Interviewer: Which surface does this nanobody cover on its target, a PqqD family protein from Neisseriales?

The target is: MLEINPTKKIQRIDKDVTETEVEGSVVLLHIENGQYYNFNKTGSDLWNGLAQPLSMNELVKLIVDKYSITTDDCQKDILVWLNDAFEHKLIQFVD

The starting binder is: QVQLVESGGGLVQPGRSLRLSCAASGYDISKKKVAWYRQAPGKQRELVASIGSFGFISYADSVKGRFTISRDNGKNTVYLQMNSLKPEDTAVYYCNVDRGKYWGQGTQVTVSS

A model of the two together, with the target as the first chain:
Amino acid sequence: MLEINPTKKIQRIDKDVTETEVEGSVVLLHIENGQYYNFNKTGSDLWNGLAQPLSMNELVKLIVDKYSITTDDCQKDILVWLNDAFEHKLIQFVD
Amino acid sequence: QVQLVESGGGLVQPGRSLRLSCAASGYDISKKKVAWYRQAPGKQRELVASIGSFGFISYADSVKGRFTISRDNGKNTVYLQMNSLKPEDTAVYYCNVDRGKYWGQGTQVTVSS
Repeated sequence: MLEINPTKKIQRIDKDVTETEVEGSVVLLHIENGQYYNFNKTGSDLWNGLAQPLSMNELVKLIVDKYSITTDDCQKDILVWLNDAFEHKLIQFVD
Repeated sequence: QVQLVESGGGLVQPGRSLRLSCAASGYDISKKKVAWYRQAPGKQRELVASIGSFGFISYADSVKGRFTISRDNGKNTVYLQMNSLKPEDTAVYYCNVDRGKYWGQGTQVTVSS
């Protein structure tokens, strides 16, 4: 599991994915590896927010402001989500 | 102390459905990546589907549109719904939790006339 600096900016990588939405949930097809990715509504908010550079702290605020979950639980879930997205090369660090 | 119990495998005809379960005890899987892998005789083990936080789901191309992974955190269990089964889906299916940290013993799925 990657250790992520909570203030470093992250942005989604759009160039190699085809995106659609089904019932409010984002569906991605990665063109080169053929992998399908789904997010639920909350994960879709993360993906949509990362159309622009955001830090982990800003992502936590985005979700906590919208949903009734604790900051600690949100941080843990976002960290897992970010690690999965990095592993699948869907997001990158930016400045 | 950690146990992963796969169930739901069996022998079915092509076109039928099966639902696999991976029930965990001794480890809370609600915040962990859980994946289904399969291995046919003489083949390399391959990823079938995975589920992470916030519904981060991935599928292998060979099963898209036919298989659905889901999670019931109240039961500490992950499911794989396998529809429109083909003979090529015949394999032992393994549950993997926390990126390779824990593996189940496997459940046999056989799709045959």

Designer: It covers an exposed strand and the neighbouring helices. The binder's CDR2 pairs with that strand and settles among hydrophobic side chains, while CDR1 and CDR3 meet an acidic helix face. All structures and binding changes here are computed, with none measured. Numbering is sequential along each chain, without an antibody scheme.

Interviewer: Binder S53, in CDR2, touches target D77 and V80 and hydrogen-bonds to the backbone of D77 and W81. Does S53N disrupt association?

Designer: Yes, predicted association weakens. Asparagine bonds to D77 but loses serine's backbone bonds, perhaps because it reaches too far.

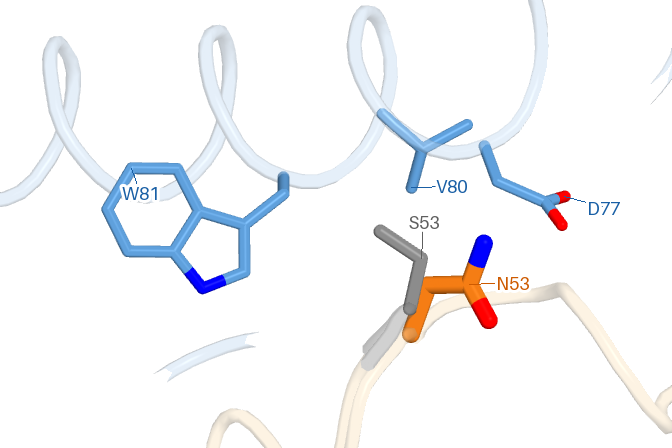
S53N beside target D77, V80 and W81, with the old side chain gray, the new orange and target residues blue. Here and below, any dashes link polar atoms that lie close in one sampled model; a bond that most other predictions lack is treated as absent in the text.

Interviewer: Binder F54 nestles among target T42, L46, D77, I78 and W81. Could F54M boost binding?

Designer: No, predicted binding falls. Methionine misses L46 and W81, suggesting that a flexible chain fills this pocket less well than a ring.

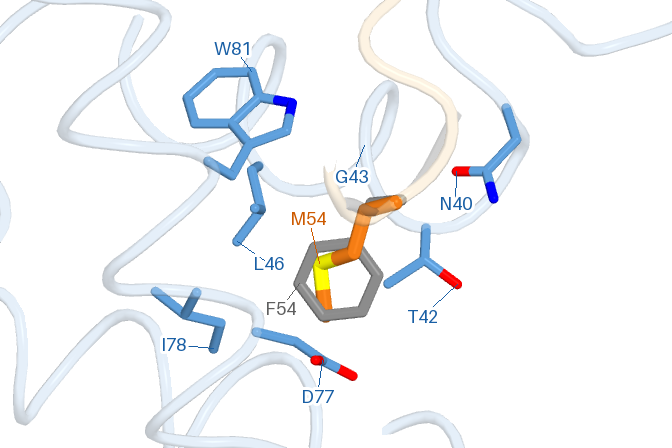
F54M among target T42, L46, I78 and W81.

Interviewer: Binder I57 rests against target N38, their backbones paired. Would the I57T mutant bind less well than the running best?

Designer: No, about as well in the predictions, so I57 stays. Threonine keeps the pairing and trades packing for a hydrogen bond to N38, apparently an even exchange.

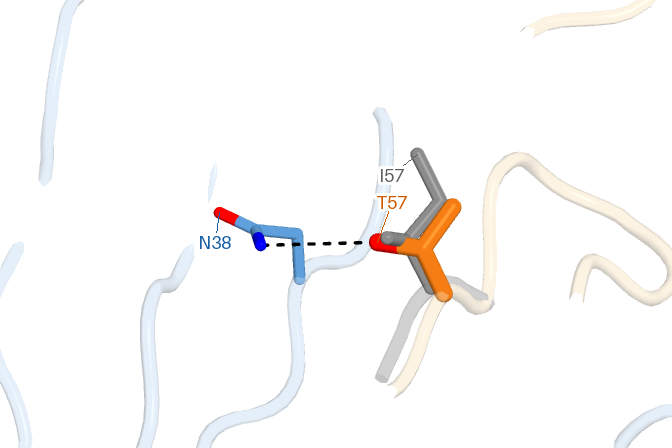
I57T beside target N38.

Interviewer: Binder S58 leans on target Y37. Judge S58G: does binding drop?

Designer: No, modelled binding holds steady, and S58 stays. Glycine only grazes Y36 and Y37, but new contacts elsewhere may compensate.

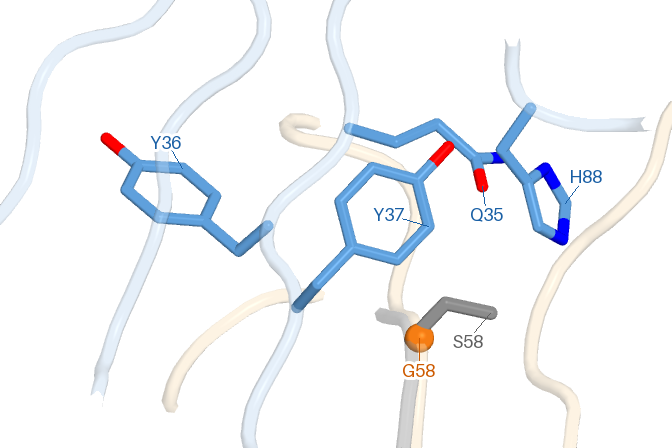
S58G near target Y36 and Y37.

Interviewer: Binder Y59 pairs backbones with target Y36, and R99 in CDR3 forms salt bridges with target D84 and E87. Do Y59D and R99L make the binder stick better?

Designer: No, predicted binding is worse. No reliable pose emerges, so contacts cannot explain the loss, and neither edit can be singled out.

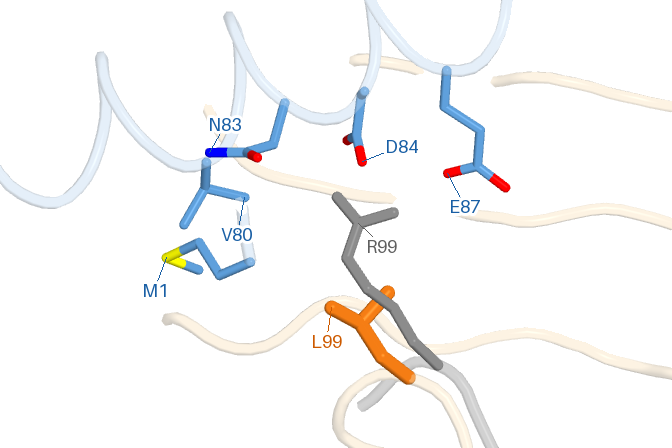
R99L near target D84 and E87.

Interviewer: Can I order F54H, changing the binder's ring beside target L46 and W81, without losing binding?

Designer: No, binding is expected to drop sharply. The mutant's placement is uncertain, but histidine is probably too polar for this pocket.

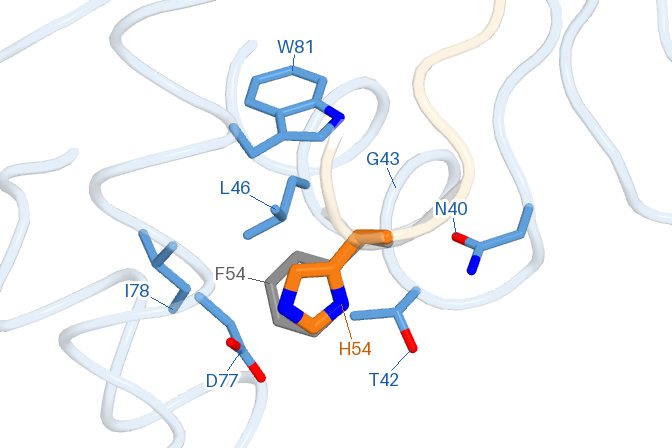
F54H among target L46, I78 and W81.

Interviewer: Does I57N, at the binder position lying against target N38, disrupt association?

Designer: No, computed association is about the same, and I57 remains. Asparagine keeps the backbone pairing and adds a hydrogen bond to N38. The backbone seems to matter most here.

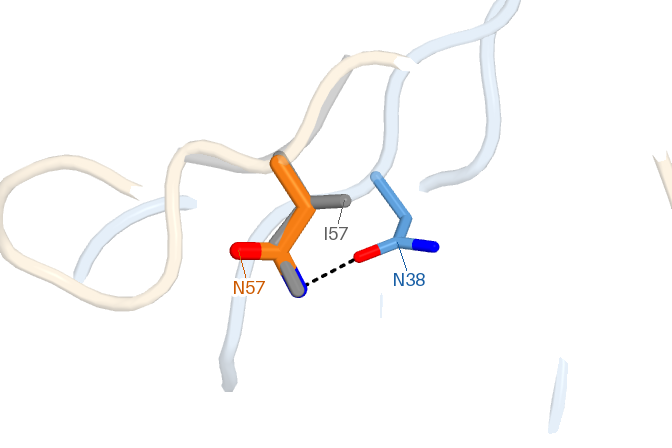
I57N beside target N38.

Interviewer: Binder S53 meets target D77, V80 and W81, and binder S58 meets Y37. Could S53T with S58A boost binding?

Designer: Yes, predicted binding rises, making this the running best. Both positions keep their contacts, while binder K33 gains a hydrogen bond to target H88, binder D61 pairs with G34, and binder R99 reaches N83. The binder may seat better, though neither edit earns sole credit.

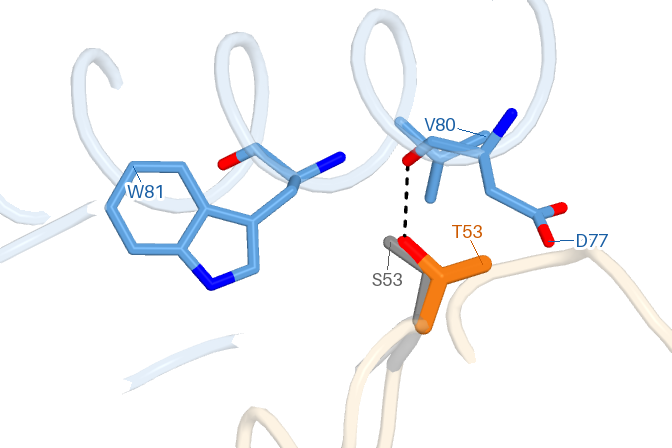
S53T beside target D77, V80 and W81.

Interviewer: Binder K33, in CDR1, now engages target D84, E87 and H88, and F54 fills its pocket. Would K33Y with F54T bind less well than the running best?

Designer: Yes, far less well by prediction, with no dependable pose. Losing the salt bridges, the ring or both could be responsible.

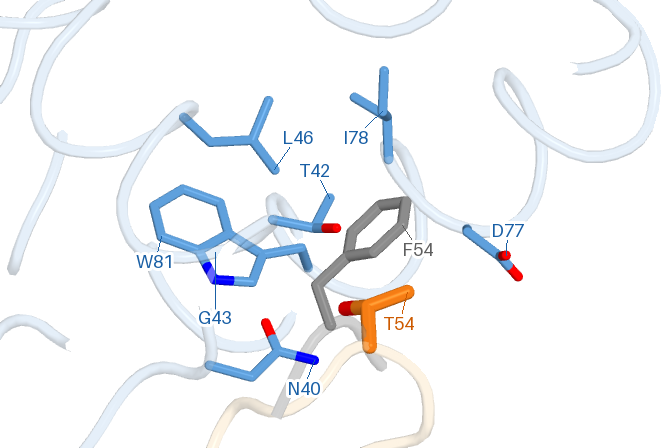
F54T among target L46, I78 and W81.

Interviewer: Binder T53 bonds to the target backbone at D77 and W81, beside F54's pocket. Judge T53A with F54H: does binding drop?

Designer: Yes, modelled binding drops steeply, and the contacts are unresolved. Alanine lacks the bonding hydroxyl, but F54H alone might account for the loss.

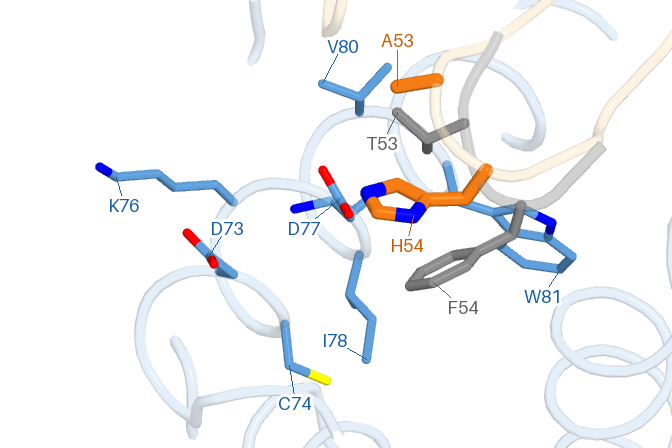
T53A and F54H laid onto the earlier design's pose, near target D77, V80 and W81.

Interviewer: Next to the pocket-filling F54, binder G55 skims target N38, F39 and N40. Do F54L and G55V make the binder stick better?

Designer: No, predicted binding is much worse, with no trustworthy placement. Leucine may underfill the pocket, or valine may strain a turn that suits glycine.

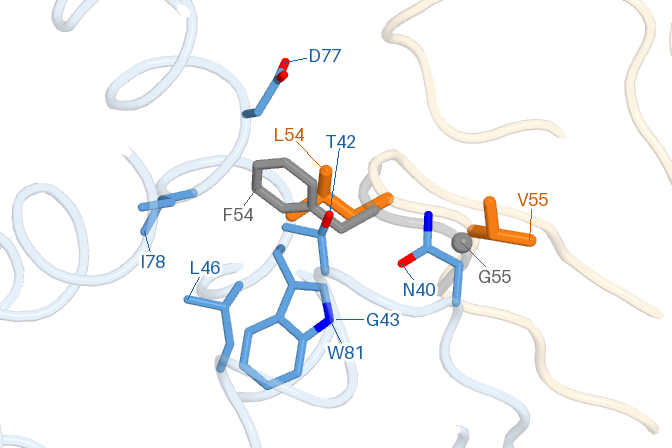
F54L and G55V near target N40, L46 and W81.

Interviewer: Can I safely order F54I, keeping a hydrophobic binder residue where the ring meets target L46 and I78?

Designer: No, expect a large loss of binding. The pose is unclear, but hydrophobicity alone seems insufficient: branched isoleucine cannot reproduce a flat ring.

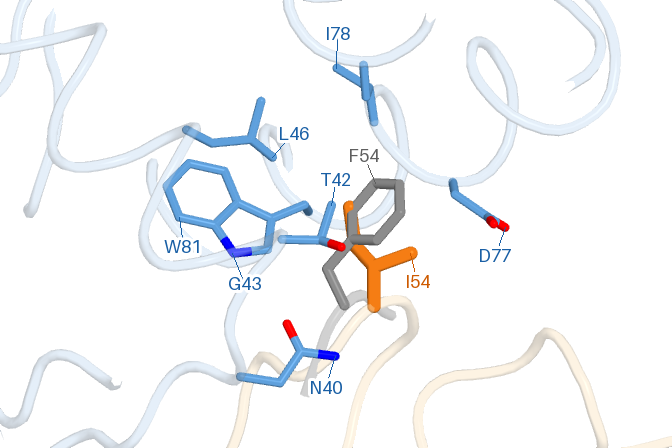
F54I among target L46, I78 and W81.

Interviewer: Binder G52 brushes target D84, and binder A58 rests on Y37. Does G52A with A58S disrupt association?

Designer: Yes, computed association weakens. Both keep those contacts, but binder T53 loses its bond to target W81, and binder K33 its bond to H88 and its packing against D84. Either edit might shift the loop.

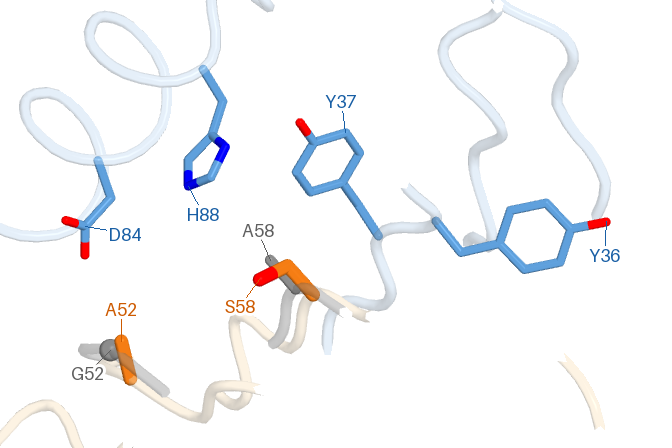
G52A and A58S near target Y37, D84 and H88.

Interviewer: Binder R99 touches target M1, V80 and N83 besides bridging to D84 and E87. Could R99L alone boost binding?

Designer: No, it reduces predicted binding. Leucine retains only M1, and hydrogen bonds to target H88 and G34 disappear elsewhere. It probably covers too little of this patch.

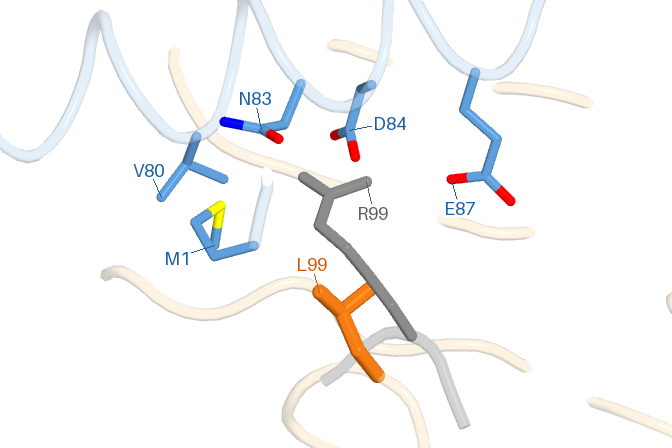
R99L near target M1, N83, D84 and E87.

Interviewer: Binder K31, in CDR1, forms a salt bridge with target D77. Would K31G bind less well than the running best?

Designer: No, it is predicted to bind better and is carried forward. Glycine hardly reaches D77 or V80, and binder K33 loses its bond to target H88, so the contacts don't explain the gain.

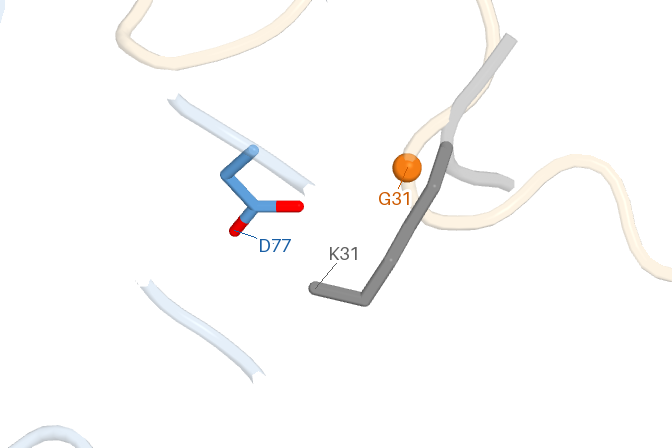
K31G beside target D77.

Interviewer: Binder F54 occupies the pocket, while R99 bridges to target D84 and E87. Judge F54S with R99N: does binding drop?

Designer: Yes, predicted binding plunges, leaving no credible pose. Small, polar serine probably leaves the pocket empty, though the shorter residue at 99 may contribute.

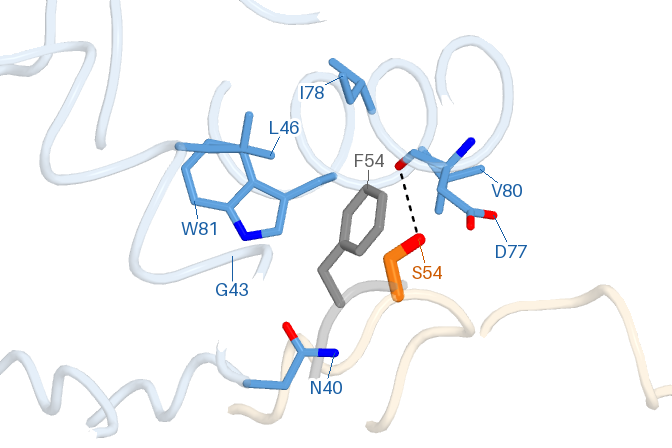
F54S among target L46, I78 and W81.

Interviewer: Alongside those salt bridges, binder R99 lies against target M1 and N83. Does R99F make the binder stick better?

Designer: Yes, predicted binding improves greatly, and this becomes the running best. Phenylalanine spreads across target M1, V80, N83 and D84. Its broad face apparently more than repays the lost salt bridges, where leucine does not.

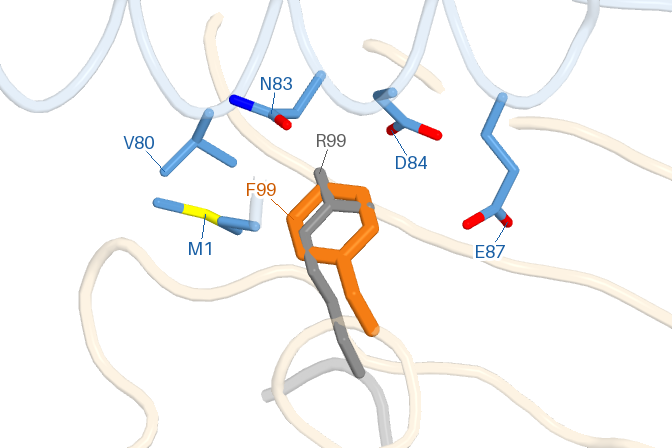
R99F against target M1, V80, N83 and D84.

Interviewer: Binder F56 sits among target Y37, F39, W81, D84, A85 and H88, while binder D98 grazes M1. Can I order F56L with D98A without losing binding?

Designer: No, expected binding falls sharply. Leucine loses H88, alanine makes no lasting contact, and binder F99 slips off target V80. A less well filled groove is plausible, but the edits aren't separated.

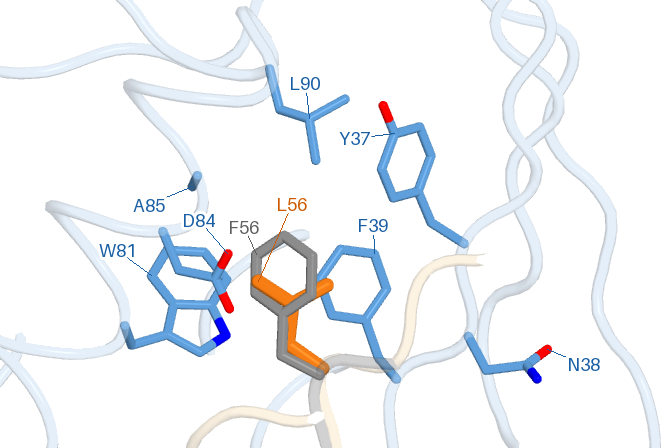
F56L among target Y37, F39, W81 and A85.

Interviewer: Binder G52 lies just within reach of target D84, and F99 covers target M1, V80, N83 and D84. Does G52Y with F99S disrupt association?

Designer: Yes, severely in the predictions, and no pose is convincing. Tyrosine may crowd the interface, while serine gives up the ring's packing surface.

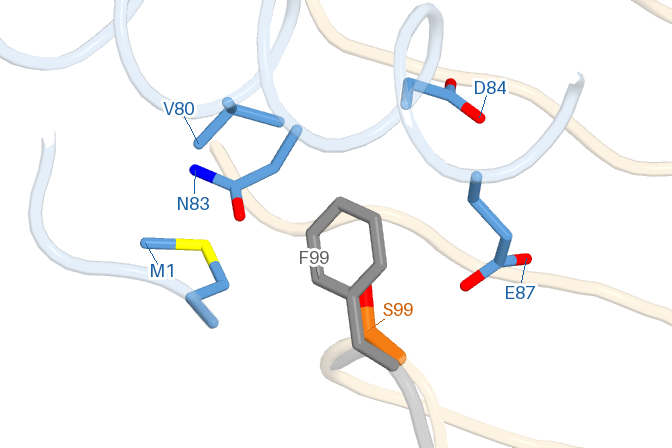
F99S laid onto the earlier design's pose, near target M1, V80, N83 and D84.

Interviewer: Which design comes out best overall?

Designer: The mutant carrying K31G, S53T, S58A and R99F, predicted to bind far better than the start, with a confidently modelled interface: QVQLVESGGGLVQPGRSLRLSCAASGYDISGKKVAWYRQAPGKQRELVASIGTFGFIAYADSVKGRFTISRDNGKNTVYLQMNSLKPEDTAVYYCNVDFGKYWGQGTQVTVSS

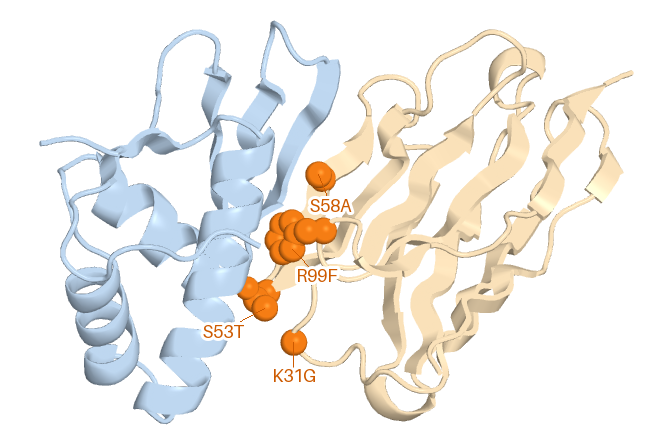
The final complex, with the target pale blue, the binder pale orange and side chains changed from the start as orange spheres.

Interviewer: What does this target want from a binder?

Designer: The predictions favor phenylalanines at the core: binder F54 in the pocket lined by target L46, I78 and W81, F99 across the patch around target V80 and N83, and probably F56 between strand and helix.

Around them, binder I57, Y59 and D61 pair backbones with target N38, Y36 and G34, and position 57 tolerates threonine or asparagine. The favored binder also combines a short hydroxyl side chain at 53 with alanine at 58, has glycine at 31, and keeps K33 facing target D84 and E87.

The predictions argue against aliphatic or polar replacements for F54, asparagine at 53 and leucine at 99. Enlarging G52 or G55 also looks risky, though that evidence comes only from paired edits. Salt bridges need not all be kept: even on this acidic face, a well-placed ring can be favored over a matching charge.